User: How does a binder grip a helical surface where tryptophan, proline and aliphatic side chains lie among charged groups? The target is a DUF2188 domain-containing protein from Thermomonosporaceae, and the binder is a 74-residue minibinder.

Target sequence: MALEITKTTMTATLNDKVIATGTRTPTGWHVTTWPTPLDRNAAITALSLAERIITHGEDDPCVIEWRRELAHG

Starting binder: MKLSKAQKRRLKRRIRRAYKRKLRKIKRAFQRAVALLKRRGQLTKKNLKLTFDFYQTRLKILFQDVKQQLKDAN

Folding the sequences together gives this model.
């Protein structure tokens, strides 16, 4: 996965396709694959989860447990 | 716009405290992911390595982000 981060945007690319993006807002980072605003590190984790879902499926233990951590804040 | 020395010290302490919280959460998620592999009978050397690699990448990114936040607080 290629990850491009600026002050206001994040872009995750897999095999030359954009799979998820993040945009900085006053309430935090809004990531296209996550329903609530996230802090910066959590946003990067959400982008990594988008890739891992594609490569390993939603039943992958890392996907399950890191999704749980992001949901709890 | 300049922060006082006391304000900078307080900001750096908040950054370090948030880092420790996030580190504990990452370690907990890793432990739960390994436990889930074990419960499923899928705790192989390959699966453990794949899980540990994801965990290590999360730690590396967290550490780099904290270093940058501390640098920016100066």
């Amino acid at each position: 996965m290629a990850l491009e981060i600026t002050k206001t945007t994040m872009t995750a690319t897999l095999n030359d396709k954009v799979i998820a993006t993040g945009t900085r807002t006053p309430t935090g980072w809004h990531v296209t694959t996550w329903p609530t605003p996230l802090d910066r590190n959590a946003a990067i984790t959400a982008l990594s989860l988008a890739e891992r879902i594609i490569t390993h499926g939603e039943d992958d233990p890392c996907v399950i447990e890191w999704r749980r951590e992001l949901a709890h804040g | 716009m300049k922060l006082s020395k006391a304000q900078k010290r307080r900001l750096k302490r908040r950054i370090r405290r948030a880092y420790k919280r996030k580190l504990r959460k990452i370690k907990r998620a890793f432990q739960r992911a390994v436990a889930l592999l074990k419960r499923r009978g899928q705790l192989t050397k390959k699966n453990l390595k794949l899980t540990f690699d994801f965990y290590q990448t999360r730690l590396k990114i967290l550490f780099q982000d904290v270093k940058q936040q501390l640098k920016d607080a100066n």

Model: It has to cover the nonpolar patches while giving nearby polar groups a partner or access to water, here using two helices. Nothing has been assayed; every structure and binding outcome is a model's prediction. Each variant is compared with the incumbent, the best design so far.

User: True or false: L50M+L62K weakens binding.

Model: True, predicted binding is far weaker. On the binder's second helix, Leu50 grazes target Arg52 and His56, and Leu62 rests against target Asn41. The variant has no reliably modelled pose, so contacts cannot say which swap is responsible. The start remains the incumbent.

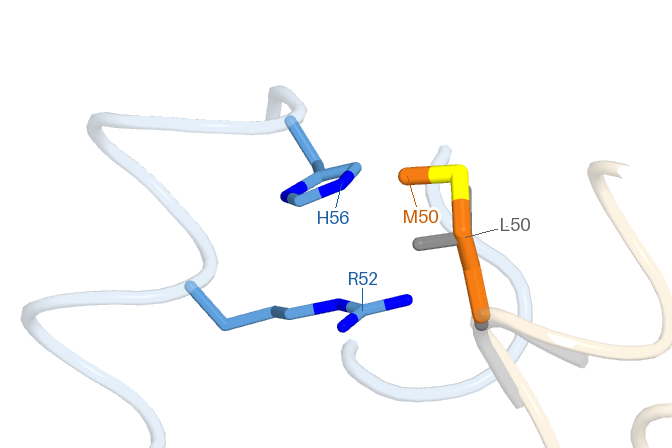
L50M beside target Arg52 and His56, with the old side chain in gray, the new one in orange and target residues in blue. These views use one predicted model apiece and draw its polar contacts as dashes; the text goes by what most predictions agree on, which may be fewer bonds.

User: Which direction does binding move with L37A+L50S?

Model: Sharply upward in the prediction, and this becomes the incumbent. Ser50 hydrogen-bonds to target Arg52 and His56, which leucine only brushed. On the first helix, Ala37 eases off target Pro61, and binder Arg28 gains a salt bridge to target Glu69. A small hydroxyl plausibly suits that polar pair, though the swaps share the credit.

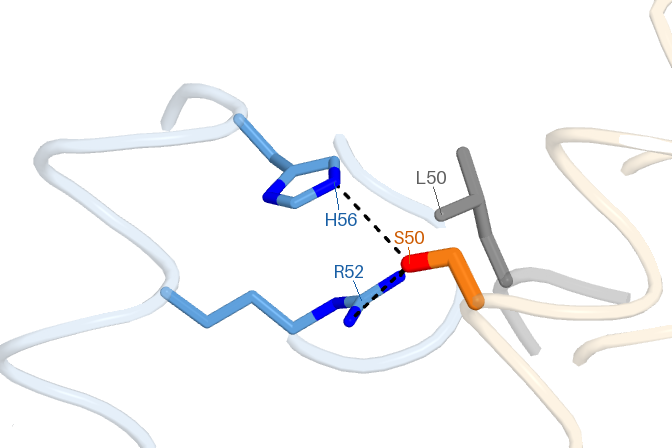
L50S with target Arg52 and His56.

User: What is the expected outcome of K22Y+F30G against the incumbent?

Model: Likely impaired. On the first helix, Tyr22 trades lysine's salt bridge to target Asp39 for contact with target Asn41, Ala42 and Thr45, including a hydrogen bond to the threonine. Gly30, like the phenylalanine before it, only skims target Trp66, and binder Tyr55 loses that ring. The lost charge pair or glycine's poor helix propensity could be the cost.

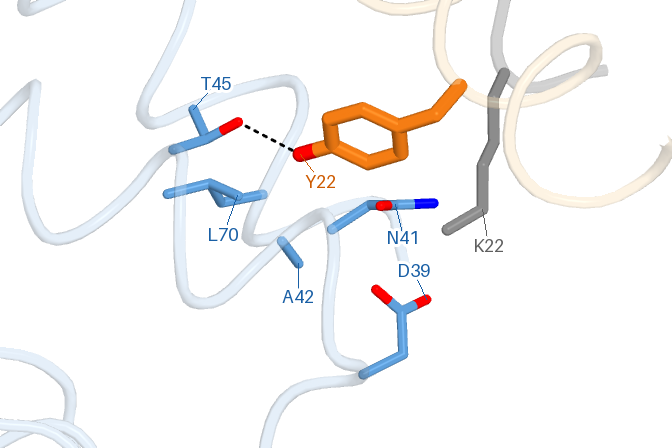
K22Y with target Asp39, Asn41, Ala42 and Thr45.

User: True or false: A29K+R40H makes a weaker binder.

Model: True, it is computed to be much weaker, with no dependable pose. In the incumbent's first helix, Ala29 nestles against target Glu65 and Trp66, while binder Arg40 holds target Asp59 by a salt bridge and a hydrogen bond to its backbone. Lysine may be too bulky, and histidine too short and weakly charged.

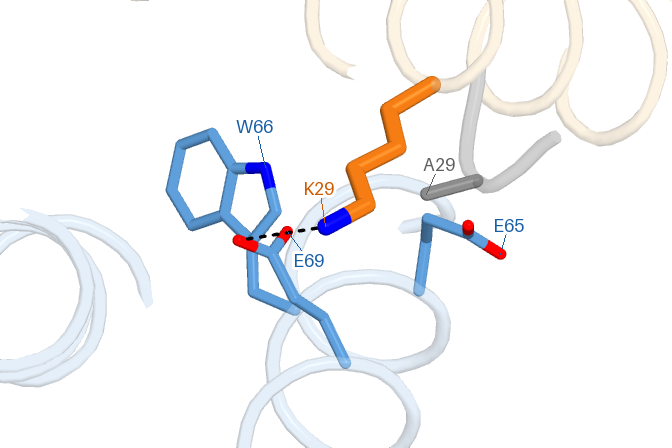
A29K with target Glu65, Trp66 and Glu69.

User: Which way does I26W+A33Q move binding?

Model: Steeply downward, the model predicts. On the first helix, Ile26 lightly touches target Trp66, and Ala33 fits against target Pro61, Cys62 and Glu65. Both swaps add bulk and might hold the helix away, but there is no trustworthy pose to confirm it.

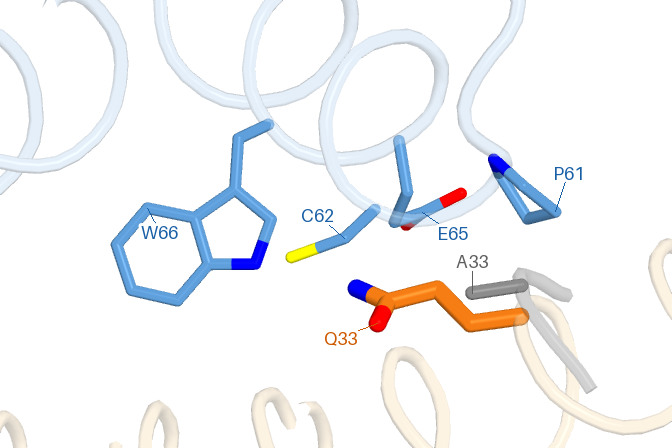
A33Q with target Pro61, Cys62, Glu65 and Trp66.

User: How is K22R+I26L expected to compare?

Model: Likely worse than the incumbent. Arg22 keeps the salt bridge to target Asp39, and Leu26 meets target Trp66 more fully than isoleucine does. Binder Ala29 shifts from target Glu65 to Glu69. These modest changes do not explain the decline.

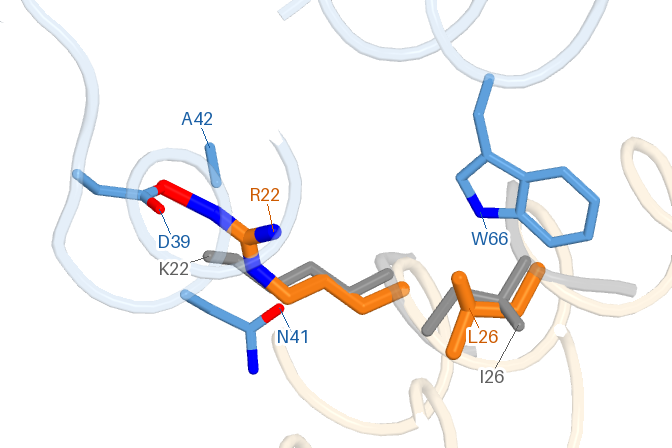
K22R+I26L with target Asp39, Asn41, Ala42 and Trp66.

User: True or false: F54H+I61R loosens binding.

Model: True, and the predicted loss is large. Phe54, on the second helix, lies among target Ser48, Leu49, Arg52, Cys62 and Trp66; histidine retains only Arg52 and Trp66. Arg61 still touches target Ile44, but brings a charge to a nonpolar contact. Both swaps may erode hydrophobic packing.

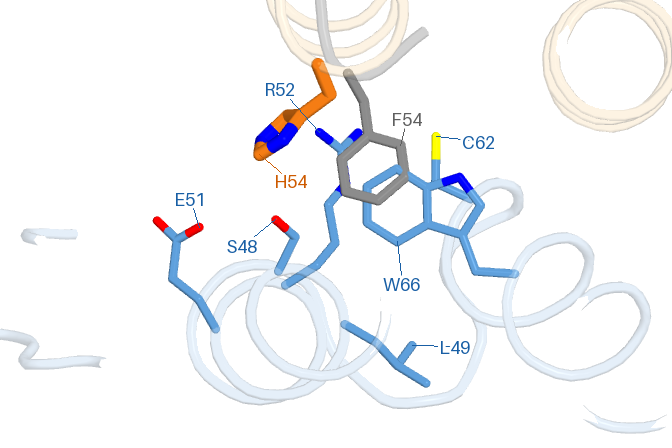
F54H with target Ser48, Leu49, Arg52, Cys62 and Trp66.

User: Where does binding go with F54M+D65N?

Model: Far downward, as modelled. Met54 keeps most of phenylalanine's neighbours but loses target Leu49. Further along the second helix, Asn65 replaces a salt bridge to target Arg40 with a hydrogen bond and packing. Binder Ser50 also loses target His56. A flexible chain may fill the site less well than a flat ring, though neither swap is isolated.

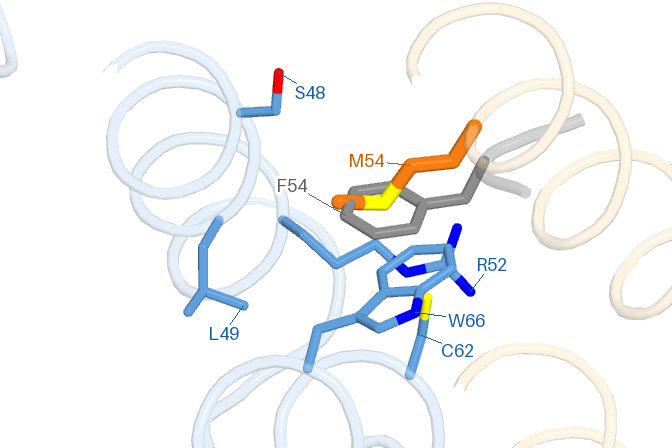
F54M with target Ser48, Leu49, Arg52, Cys62 and Trp66.

User: Give the expected outcome of A29S+D65P.

Model: Likely severely impaired, and no convincing complex emerges. Serine adds a hydroxyl where Ala29 sits against target Glu65 and Trp66. Proline removes the charge that pairs with target Arg40 and may distort the second helix.

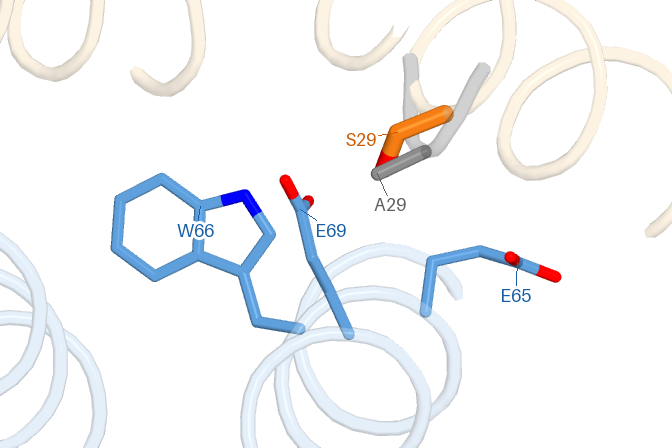
A29S with target Glu65, Trp66 and Glu69.

User: True or false: R32A+R58I weakens binding.

Model: False; predicted binding barely shifts, and the incumbent stays. On the first helix, Ala32 still touches target Glu65, shedding both a salt bridge to target Glu69 and a like-charge approach to target Arg68. On the second, Ile58 lies against target Thr45 and Ser48, giving up arginine's hydrogen bonds to them and its contact with target Trp66. Gains and losses may cancel.

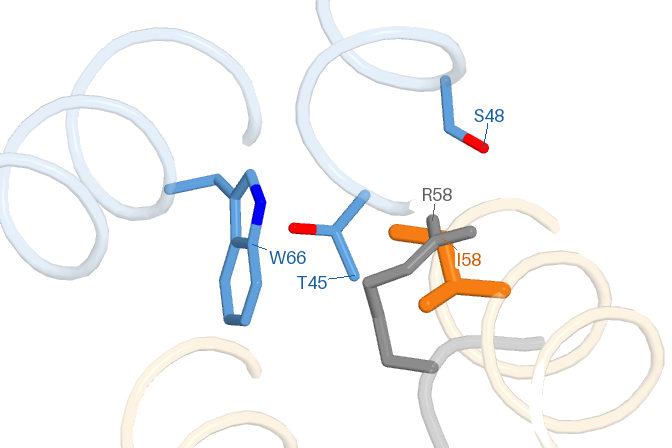
R58I with target Thr45, Ser48 and Trp66.

User: In which direction does L36Y+R40F take binding?

Model: Downward by a wide predicted margin. On the first helix, Leu36 covers target Pro61 and Ile64, and binder Arg40 pairs with target Asp59. Phenylalanine cannot reproduce that pairing, and tyrosine may crowd leucine's place, but the variant's pose is too uncertain to tell.

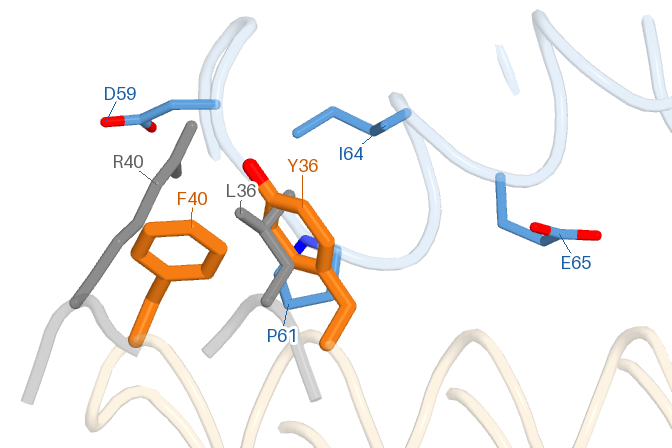
L36Y+R40F with target Asp59, Pro61, Ile64 and Glu65.

User: What is expected of F30I+A37L?

Model: Likely much weaker binding. Ile30 loses phenylalanine's light touch on target Trp66, while Leu37 restores fuller contact with target Pro61. Binder Ala29 and Ala33 lose target Glu65, and the bridge from binder Arg28 to target Glu69 disappears. Leucine may prop the helix away, which would fit the L37A+L50S result, although both comparisons include another swap.

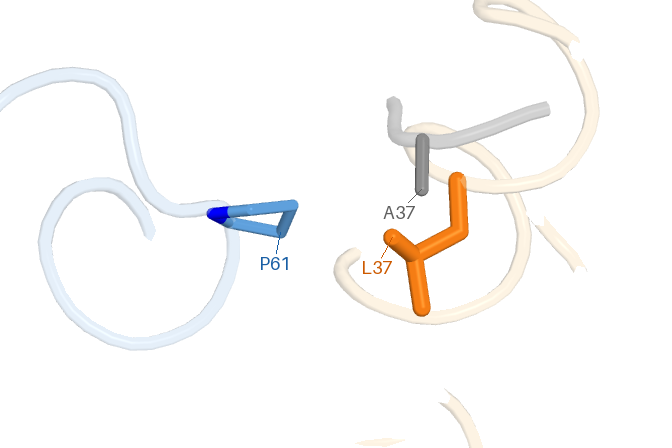
A37L with target Pro61.

User: True or false: R28F+F54V gives a weaker binder.

Model: True, far weaker by prediction. On the first helix, Phe28 forfeits the salt bridge to target Glu69 and finds no lasting partner. Of the residues surrounding Phe54, valine reaches only target Trp66, so it is probably too short to span the site.

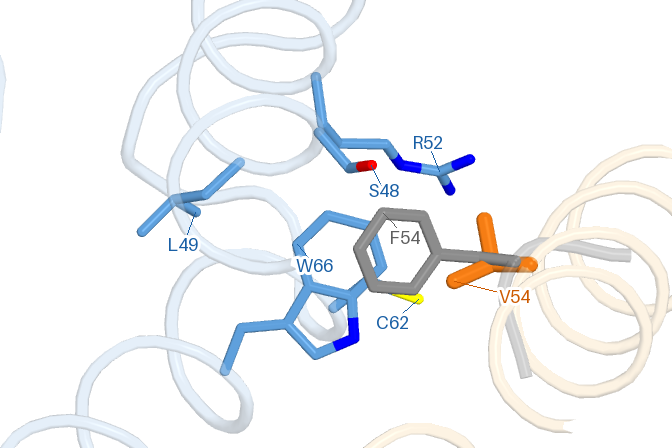
F54V with target Ser48, Leu49, Arg52, Cys62 and Trp66.

User: Which way does binding go with L36K+F54L?

Model: Strongly downward in the model. Lys36 keeps leucine's contacts with target Pro61 and Ile64 and adds a salt bridge to target Glu65. Leu54, however, holds only target Arg52 and Trp66, and binder Arg28 loses its bridge. Hydrophobicity alone seems insufficient at position 54, though the lysine may also contribute.

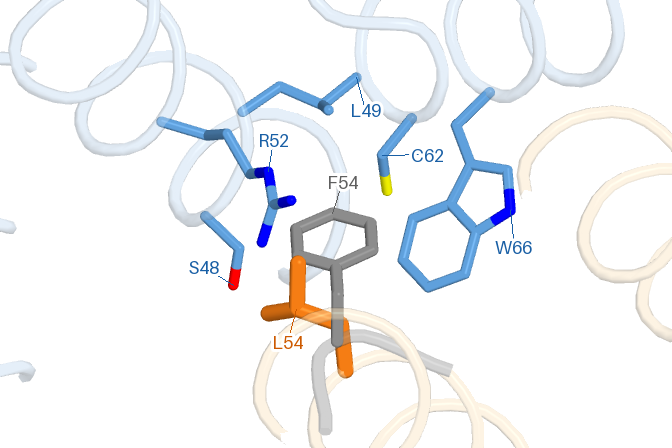
F54L with target Ser48, Leu49, Arg52, Cys62 and Trp66.

User: How should R28N+T51E fare against the incumbent?

Model: It is expected to be greatly impaired. Asn28 loses the bridge to target Glu69 and makes no stable contact. On the second helix, Glu51 touches target Cys62 as threonine does, but gains no salt bridge, so its charge may be costly to shield from water. Binder Tyr55 also slips off target Trp66.

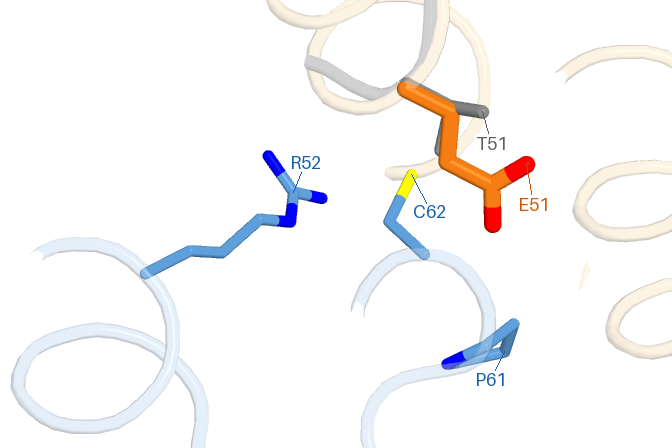
T51E with target Arg52, Pro61 and Cys62.

User: True or false: I26E+R58I weakens binding.

Model: False, predicted binding strengthens, and this becomes the incumbent. Where Ile26 hardly reached target Trp66, Glu26 hydrogen-bonds to it and to target Thr45. Ile58 drops arginine's hydrogen bonds and rests against target Ser48 and Trp66. Binder Lys22 leaves target Asp39 for Asn41 and Thr45. Since R58I changes little alongside R32A, glutamate may drive the gain by taking over polar partners, but it is never tried alone.

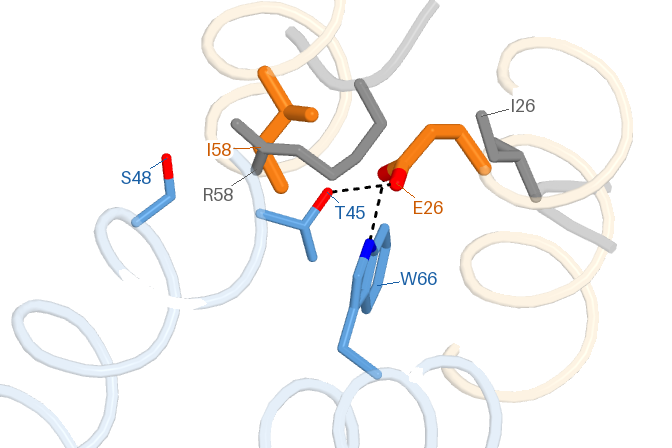
I26E+R58I with target Thr45, Ser48 and Trp66.

User: Which direction does binding move with K22R+D65N?

Model: Nowhere; the prediction stays about flat, and neither swap is kept. Arg22 touches target Asn41 and Ala42 but loses lysine's hydrogen bond to target Thr45. Asn65 exchanges the salt bridge for hydrogen bonds to target Arg40 and Asn41, which may compensate. That tolerance hints that methionine is the larger problem in F54M+D65N, albeit in a different background.

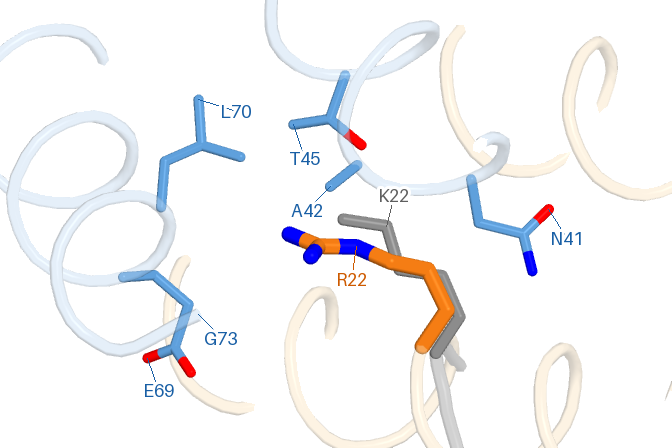
K22R with target Asn41, Ala42 and Thr45.

User: Which design ranks highest overall?

Model: The one carrying I26E+L37A+L50S+R58I, which is predicted to bind far better than the start and has a confidently modelled interface.

Its sequence: MKLSKAQKRRLKRRIRRAYKRKLRKEKRAFQRAVALAKRRGQLTKKNLKSTFDFYQTILKILFQDVKQQLKDAN

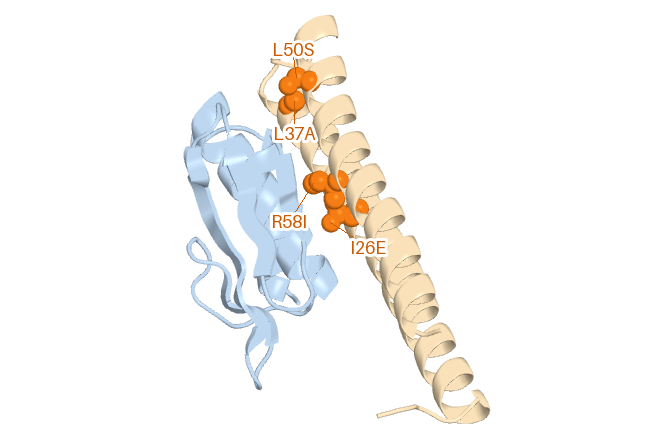
The whole final complex, with the target in pale blue, the binder in pale orange and side chains that differ from the start as orange spheres.

User: What does this target want from a binder?

Model: The predictions favor a close nonpolar fit around target Trp66, Cys62 and Pro61. On the binder, that means an aromatic Phe54 supported by Phe30, Tyr55 and Ile58, small alanines at 29, 33 and 37, and Leu36 over target Pro61 and Ile64. Binder Ile61 and Leu62 extend the cover to target Ile44.

Around that core they favor matched polar partners, pairing binder Glu26 with target Thr45 and Trp66, binder Ser50 with target Arg52, binder Arg28 with target Glu69, and binder Arg40 with target Asp59. Binder position 65 appears to accept aspartate or asparagine opposite target Arg40.

Because the swaps come in pairs, individual assignments remain inferences. Still, the predictions argue against replacing Phe54, enlarging those alanines, removing the binder's arginines at 28 and 40, or putting glycine or proline into its helices.